# Fitting a nanobody to ketosteroid isomerase

An aspartate stands out at this site on bacterial ketosteroid isomerase, a negative charge on a helix rich in alanine. A nearby strand and loops add aromatic and other nonpolar side chains. All the structures and outcomes we follow here are computed predictions, untested by experiment.

Our target is: MTGVQSKTKHPAHEAGRRSREAVIARDKEAWLSVFADGAIVEDPIGPSAFDPEGTGHRGRDAISAFWDKAIAPTDKIEFVFRDTYQCGNEEANVGHILITTGDYQITAEGVFTYKANDEGQMVALRAYWEMDRAAASAKKVSG

Our starting nanobody is: ELQLVESGGGLVQAGGSLTVSCAASGRTLSDYDAGWSRQAPGKERELVAVIRTDGSTSYADTVKGRFTISRDNAKNTLYLQMNSLKPEDTAMYYCAAWLWLDGFSSYWGQGTQVTVSG

Backbone model:
């Protein structure tokens, strides 16, 4: 459904788009510029290899460290969203992230949410996916 | 690099027990999330058990209560104890390890066949 007028765009959608474009381009400085001061990244939410305490990556230094441990080591990240819901200053996307490193690719199936402030900056990036399911999805690509 | 070699597969009667092992070399296995997947002919690979770097474990519903994953750090070896075996457990069992912090690298062994007759 394409009912949205081009004059006004949803702030969380635009923040999410900028985030995804920076990740696809592997441009760390562009990615960091998407976030407001004091923003939080939880990807995935809760305790994980990327966040053993499960308290989230809050603030520029922690968000920068998250890029270095979770995004920078990959060869390619793609986003495939099949449904999008916009509520208030938030957007939820249902689908998956496809992560390729070396000969292997994993699929992180889940829900990917963005919350923006009135200035269009990302205040929260929260992703619902399960590391065990992603690990189980690992497949050899090309070869 | 991390290399994984499975052993201990074989033919077992329904209701029986079997332990499969996975010897790791090149790297310290306890630095990885590690697990067992299985694949029967014509079916997709199924992750049946995981032991994480913090020692926590998870099991597929199809094996819960019957299978136990464990790791011996001194021997750099992963185990899967399989009890109350059923014919539907027949599959090639693969040892696997994952390192999330290097871009989610996956390491797999060549597999060991478990066949449950009965």
């Amino acid at each position: 459904m394409t009912g949205v007028q081009s004059k006004t765009k949803h702030p969380a959608h635009e923040a999410g788009r900028r985030s995804r474009e920076a990740v696809i381009a592997r441009d760390k400085e562009a990615w960091l510029s998407v976030f407001a001061d004091g923003a939080i990244v939880e990807d995935p939410i809760g305790p994980s290899a990327f966040d053993p305490e499960g308290t989230g990556h809050r603030g520029r230094d922690a968000i920068s460290a998250f890029w270095d441990k979770a995004i920078a080591p990959t060869d390619k990240i793609e986003f495939v969203f099949r449904d999008t819901y916009q509520c208030g200053n938030e957007e939820a996307n249902v689908g998956h992230i496809l992560i390729t490193t070396g000969d292997y690719q994993i699929t992180a199936e889940g829900v990917f949410t963005y919350k923006a402030n009135d200035e269009g900056q990302m205040v929260a990036l929260r992703a619902y996916w399960e590391m065990d399911r992603a690990a189980a999805s690992a497949k050899k690509v090309s070869g | 690099e991390l290399q994984l070699v499975e052993s201990g597969g074989g033919l077992v009667q329904a209701g029986g027990s079997l332990t499969v092992s996975c010897a790791a070399s090149g790297r310290t296995l306890s630095d990885y999330d590690a697990g067992w997947s299985r694949q029967a002919p014509g079916k997709e690979r199924e992750l049946v058990a995981v032991i994480r770097t913090d020692g926590s474990t998870s099991y597929a519903d199809t094996v819960k209560g019957r299978f136990t994953i464990s790791r011996d750090n001194a021997k750099n070896t992963l185990y899967l104890q399989m009890n109350s075996l059923k014919p539907e457990d027949t599959a090639m069992y693969y040892c696997a390890a994952w390192l999330w912090l290097d871009g989610f690298s996956s390491y797999w062994g060549q597999g060991t066949q478990v066949t449950v007759s009965g």

Numbering runs sequentially along each chain, without an antibody scheme. The binder's Arg52, in the CDR2 loop, forms a salt bridge with that aspartate, target Asp132, while its CDR3 loop supplies most other contacts. Each mutant is made from the current lead, the best design so far.

## Mutant 1

We begin in the binder's CDR3 with Phe104 to His and Ser106 to Thr, and predicted affinity decreases sharply. Phe104 rests against target Ile106 and Ala135, whereas the mutant has no reliable pose. Polar histidine may suit that nonpolar patch poorly, though threonine could contribute.

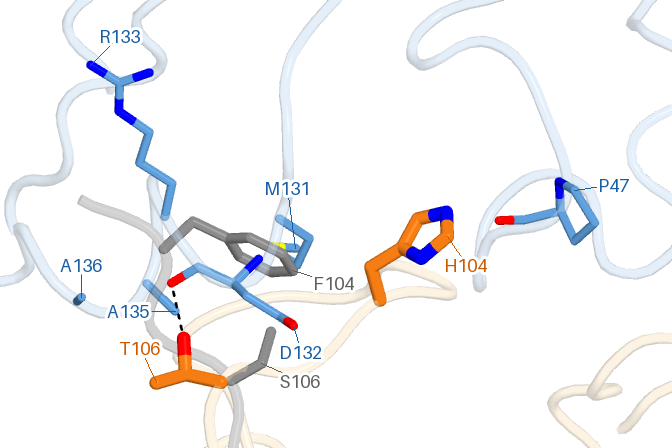
Phe104 to His and Ser106 to Thr appear near target Met131 and Ala135, with old side chains overlaid in gray, new ones orange and target residues blue. Dashes in these pictures mark polar contacts in a single prediction; only those that persist from model to model count as bonds in the text.

## Mutant 2

Changing binder Val50 to Trp and Gly103 to Ser is predicted to weaken binding greatly. In the current lead, CDR2's Val50 grazes target Asp132, and the Gly103 backbone hydrogen-bonds to target Thr101. The mutant cannot be placed with confidence, perhaps because added bulk crowds the interface.

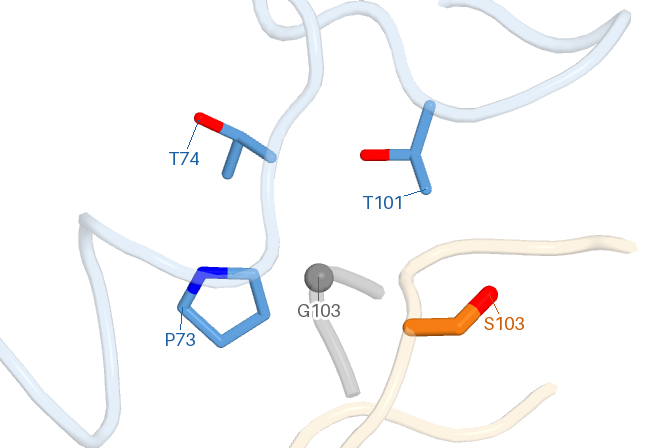
Gly103 to Ser is shown with target Pro73, Thr74 and Thr101.

## Mutant 3

With CDR3's Leu101 to Trp and Gly103 to His, predicted binding is far weaker. Leu101 lies against target Phe50 and Lys69, but the new contacts are uncertain. Two added rings may be more than the loop can accommodate.

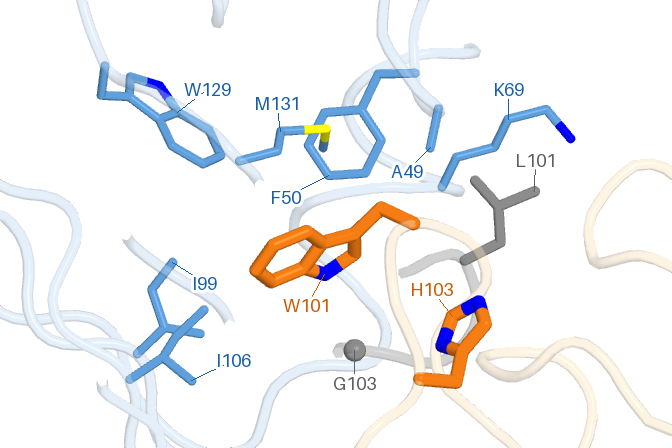
Leu101 to Trp and Gly103 to His appear with target Phe50, Lys69 and Trp129.

## Mutant 4

Binder Arg52 to Thr with Phe104 to Leu is predicted to be very harmful. No dependable pose emerges. Threonine cannot form the salt bridge to target Asp132, and leucine offers less surface to target Ile106 and Ala135, so either loss could matter.

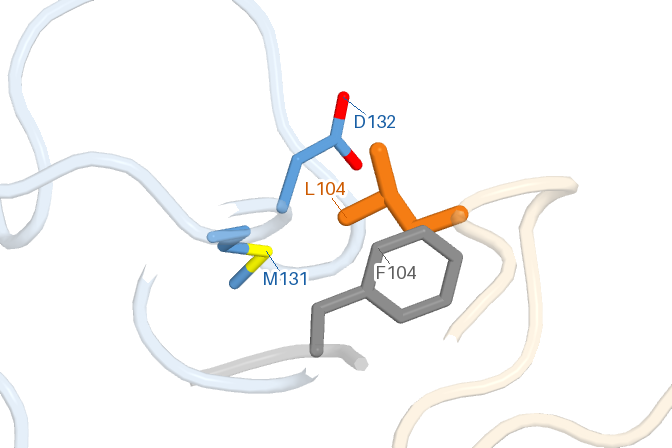
An overlay shows Phe104 to Leu beside target Met131 and Asp132.

## Mutant 5

Next come binder Leu101 to Phe and Gly103 to Tyr, and predicted affinity decreases steeply. The contacts with target Phe50, Lys69 and Thr101 give way to an uncertain arrangement. Glycine permits unusual backbone angles, which CDR3 may need here.

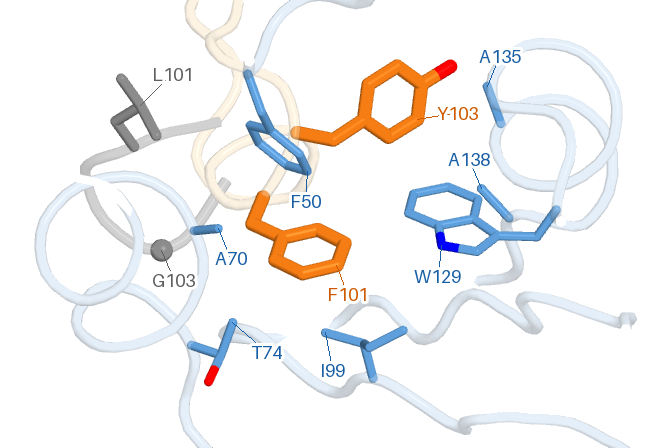
Leu101 to Phe and Gly103 to Tyr are overlaid near target Phe50, Ala70 and Trp129.

## Mutant 6

The binder mutations Arg52 to Asn and Asp102 to Met are predicted to weaken binding severely. CDR3's Asp102 only brushes target Pro73 and Thr101, so losing arginine's charge opposite target Asp132 seems the likelier cause, although no trustworthy pose supports this.

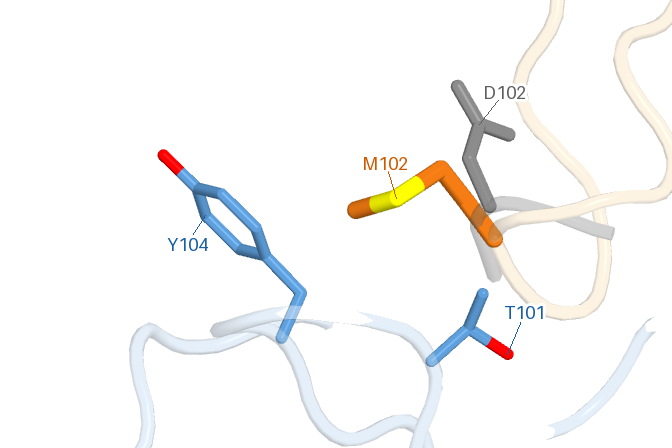
Asp102 to Met is overlaid beside target Thr101 and Tyr104.

## Mutant 7

With binder Phe104 to Tyr and Ser106 to Val, predicted affinity increases. The tyrosine keeps target Ile106 and Ala135, adds target Tyr104 and Ala138, and hydrogen-bonds to the Ala135 backbone. Valine settles against target Tyr104, which serine hardly reaches.

These gains apparently outweigh two losses: binder Leu101's packing against target Lys69, and binder Gly103's hydrogen bond. Both mutations enter the current lead.

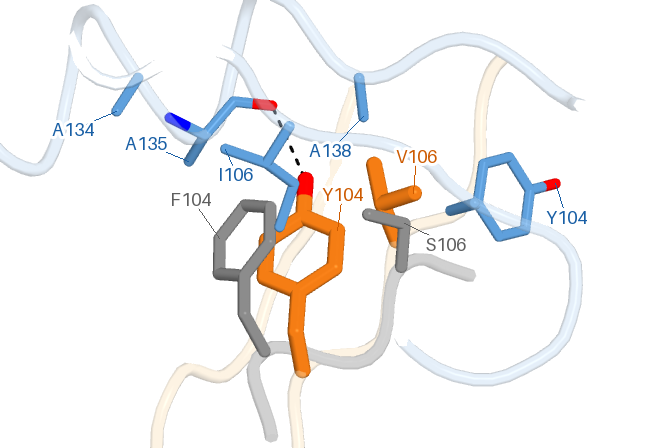
Phe104 to Tyr and Ser106 to Val appear with target Tyr104, Ile106 and Ala135.

## Mutant 8

In CDR3, Trp98 to Asn with Leu101 to Ile makes predicted binding much weaker. Trp98 covers target Asp132 and Ala135, while Leu101 now only skims target Ala49 and Phe50. The mutant's placement is unreliable, plausibly because small, polar asparagine cannot replace a broad ring.

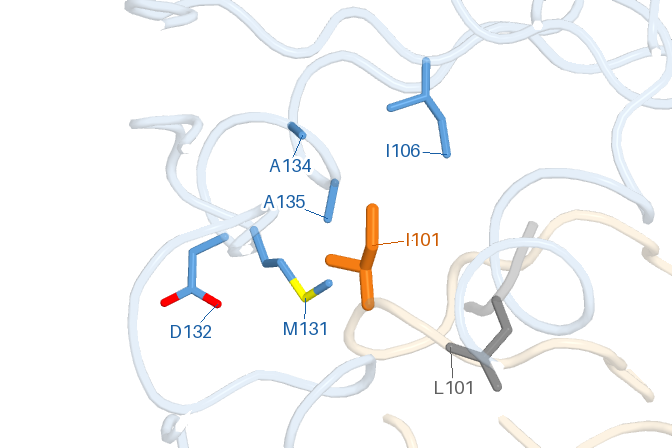
An overlay shows Leu101 to Ile near target Ile106, Met131 and Ala135.

## Mutant 9

Changing binder Ser58 to His and Tyr104 to Met is predicted to weaken binding. CDR2's position 58 grazes target Asp132 either way. Methionine retains target Ile106 and Ala135 but loses the ring's other contacts and hydrogen bond, while binder Val106 shifts from target Tyr104 to Ala138. A ring seems to fill this patch better.

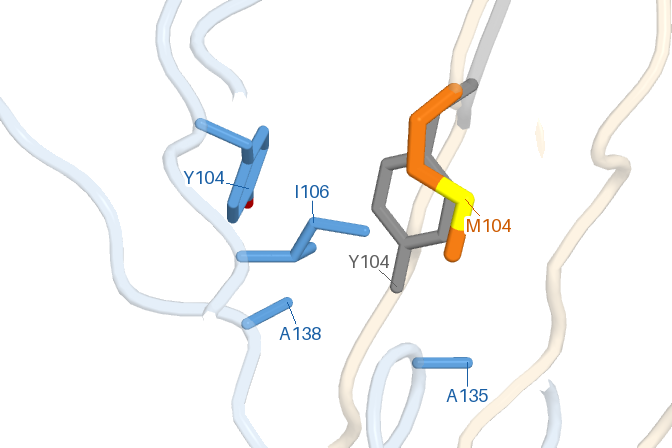
Tyr104 to Met is shown among target Tyr104, Ile106, Ala135 and Ala138.

## Mutant 10

For binder Trp100 to Tyr and Val106 to Ile, predicted affinity decreases dramatically. CDR3's Trp100 touches target Ala49, Phe50, Ile106, Trp129, Met131, Ala134 and Ala135, a hydrophobic pocket. Without a credible new pose, we can only suspect that tyrosine fits it poorly or that isoleucine crowds target Tyr104.

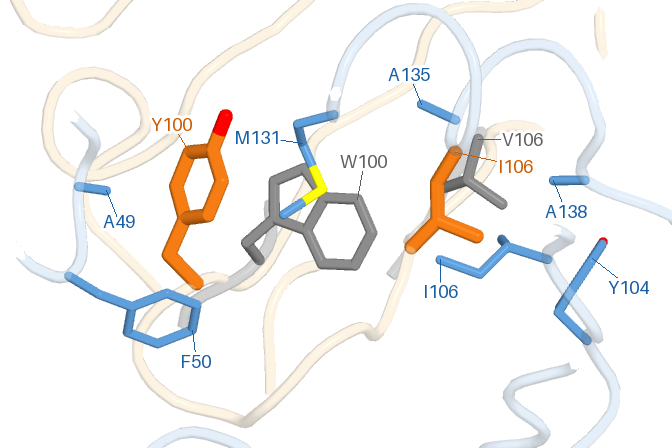
Trp100 to Tyr and Val106 to Ile appear with target Phe50, Tyr104 and Met131.

## Mutant 11

Binder Trp100 to Leu with Leu101 to Val is predicted to be harmless, leaving binding about the same. Leu100 keeps only target Met131 and Ala135, but Val101 engages target Ala49, Phe50 and Lys69. Binder Tyr104 leaves target Ala135 and Ala138 for Phe50 and Ala70, hydrogen-bonding to the latter's backbone. This rearrangement may compensate for the missing tryptophan. The current lead stays.

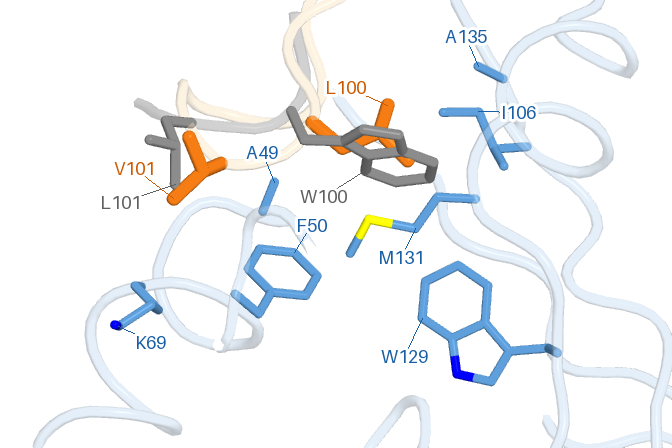
Trp100 to Leu and Leu101 to Val are drawn with target Phe50, Lys69 and Met131.

## Mutant 12

Together, binder Trp98 to His and Val106 to Ser are predicted to be highly harmful. The old side chains lean on target Asp132, Ala135 and Tyr104. Their smaller, more polar replacements probably bury less surface, and no convincing pose results.

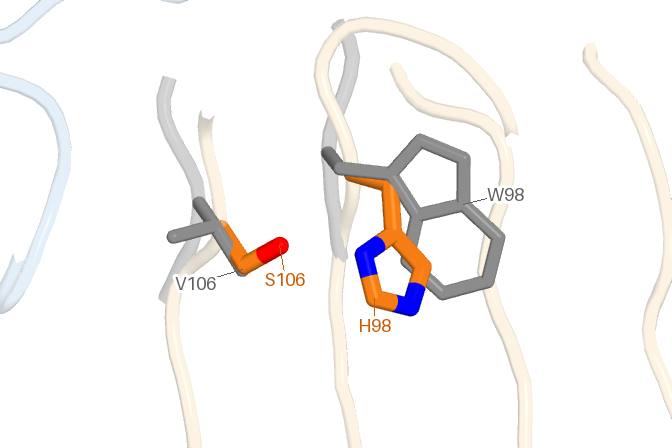
Trp98 to His and Val106 to Ser are overlaid, with no target residue close enough to draw.

## Mutant 13

Pairing binder Trp100 to Leu with Tyr104 to Phe leaves predicted binding far weaker. Contacts in the pocket and around target Ala135 become uncertain. Leu100 is tolerated in mutant 11, so it may depend on Val101 or the tyrosine hydroxyl, both absent here.

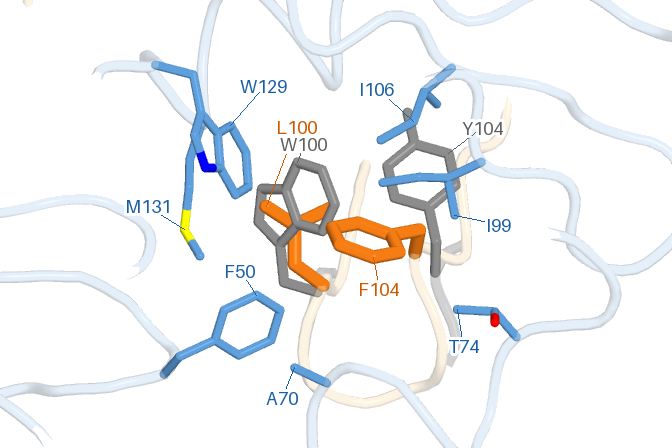
Trp100 to Leu and Tyr104 to Phe appear near target Phe50, Ala70 and Trp129.

## Mutant 14

CDR3's Leu99 to Arg and Asp102 to Gly are predicted to strengthen binding, and both join the current lead. Neither position holds a steady target contact before or after, so contacts do not explain this. Altered loop flexibility or charge might.

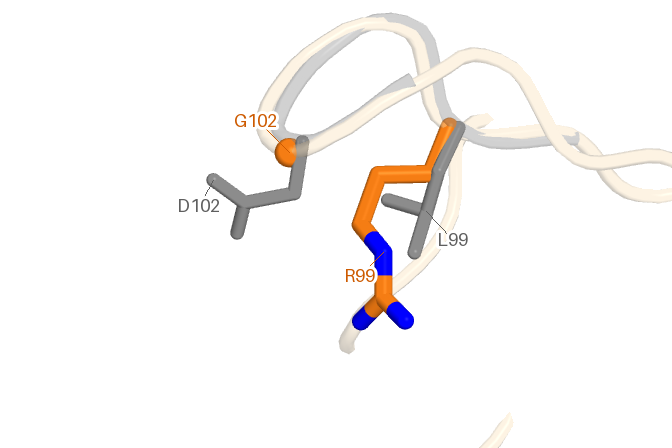
Leu99 to Arg and Asp102 to Gly are shown, with no target residue close enough to draw.

## Mutant 15

With binder Trp100 to Tyr and Gly103 to Ile, predicted affinity decreases greatly. Tryptophan fills the pocket and glycine lightly touches target Pro73, but the mutant has no dependable placement. A poorer pocket fit or a stiffer loop could be responsible.

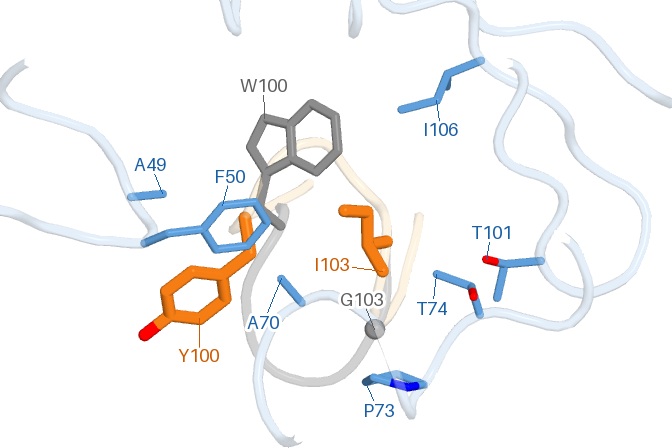
Trp100 to Tyr and Gly103 to Ile appear with target Phe50, Pro73 and Thr101.

## Mutant 16

After binder Tyr104 to Phe and Val106 to Ala, predicted binding is stronger, and both mutations are kept. Phenylalanine gives up the hydrogen bond but retains target Ile106, Ala135 and Ala138, and now also meets target Thr101 and Tyr104. Alanine trades valine's packing for a backbone hydrogen bond to target Tyr104, while binder Leu101 gains target Ala49. The smaller neighbour may let the ring seat more closely.

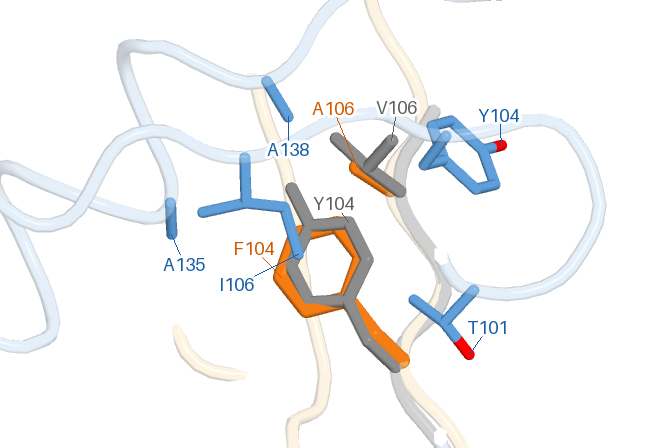
Tyr104 to Phe and Val106 to Ala are drawn with target Thr101, Tyr104 and Ile106.

## What this target wants

Mutant 16 is the best design overall, with far stronger predicted binding than the start. It carries Leu99 to Arg, Asp102 to Gly and Ser106 to Ala, with position 104 back at phenylalanine.

Its sequence is: ELQLVESGGGLVQAGGSLTVSCAASGRTLSDYDAGWSRQAPGKERELVAVIRTDGSTSYADTVKGRFTISRDNAKNTLYLQMNSLKPEDTAMYYCAAWRWLGGFSAYWGQGTQVTVSG

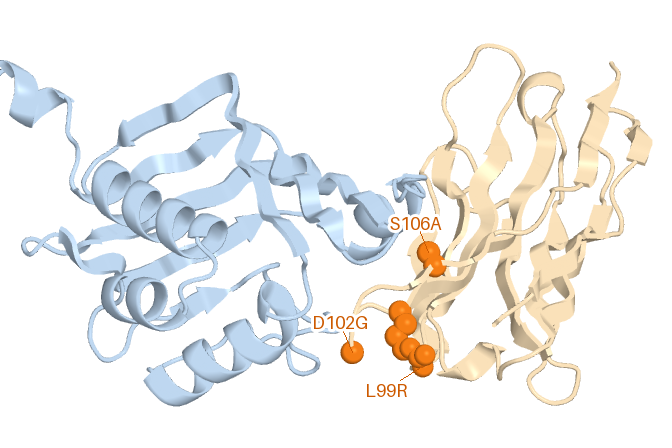
The whole final complex shows the target in pale blue, the binder in pale orange and side chains that differ from the start as orange spheres.

The predictions favor a hydrophobic CDR3 face beside a salt bridge from binder Arg52 to target Asp132. The binder's Trp98, Val50 and framework Leu47 pack around that aspartate, although its Asp33 leaves a like charge nearby. Binder Trp100 fills the pocket, with aliphatic Leu101 alongside. Binder position 104 does best with an aromatic ring, either tyrosine paired with Val106 or, better, phenylalanine paired with Ala106. Arg99 and Gly102 are favored together without steady target contacts.

The predictions discourage removing the binder's Arg52 charge, shrinking Trp98, giving Gly103 a side chain, or replacing Trp100 without compensation nearby. Because these mutations all come in pairs, each preference is an inference about a residue in the company of its neighbours.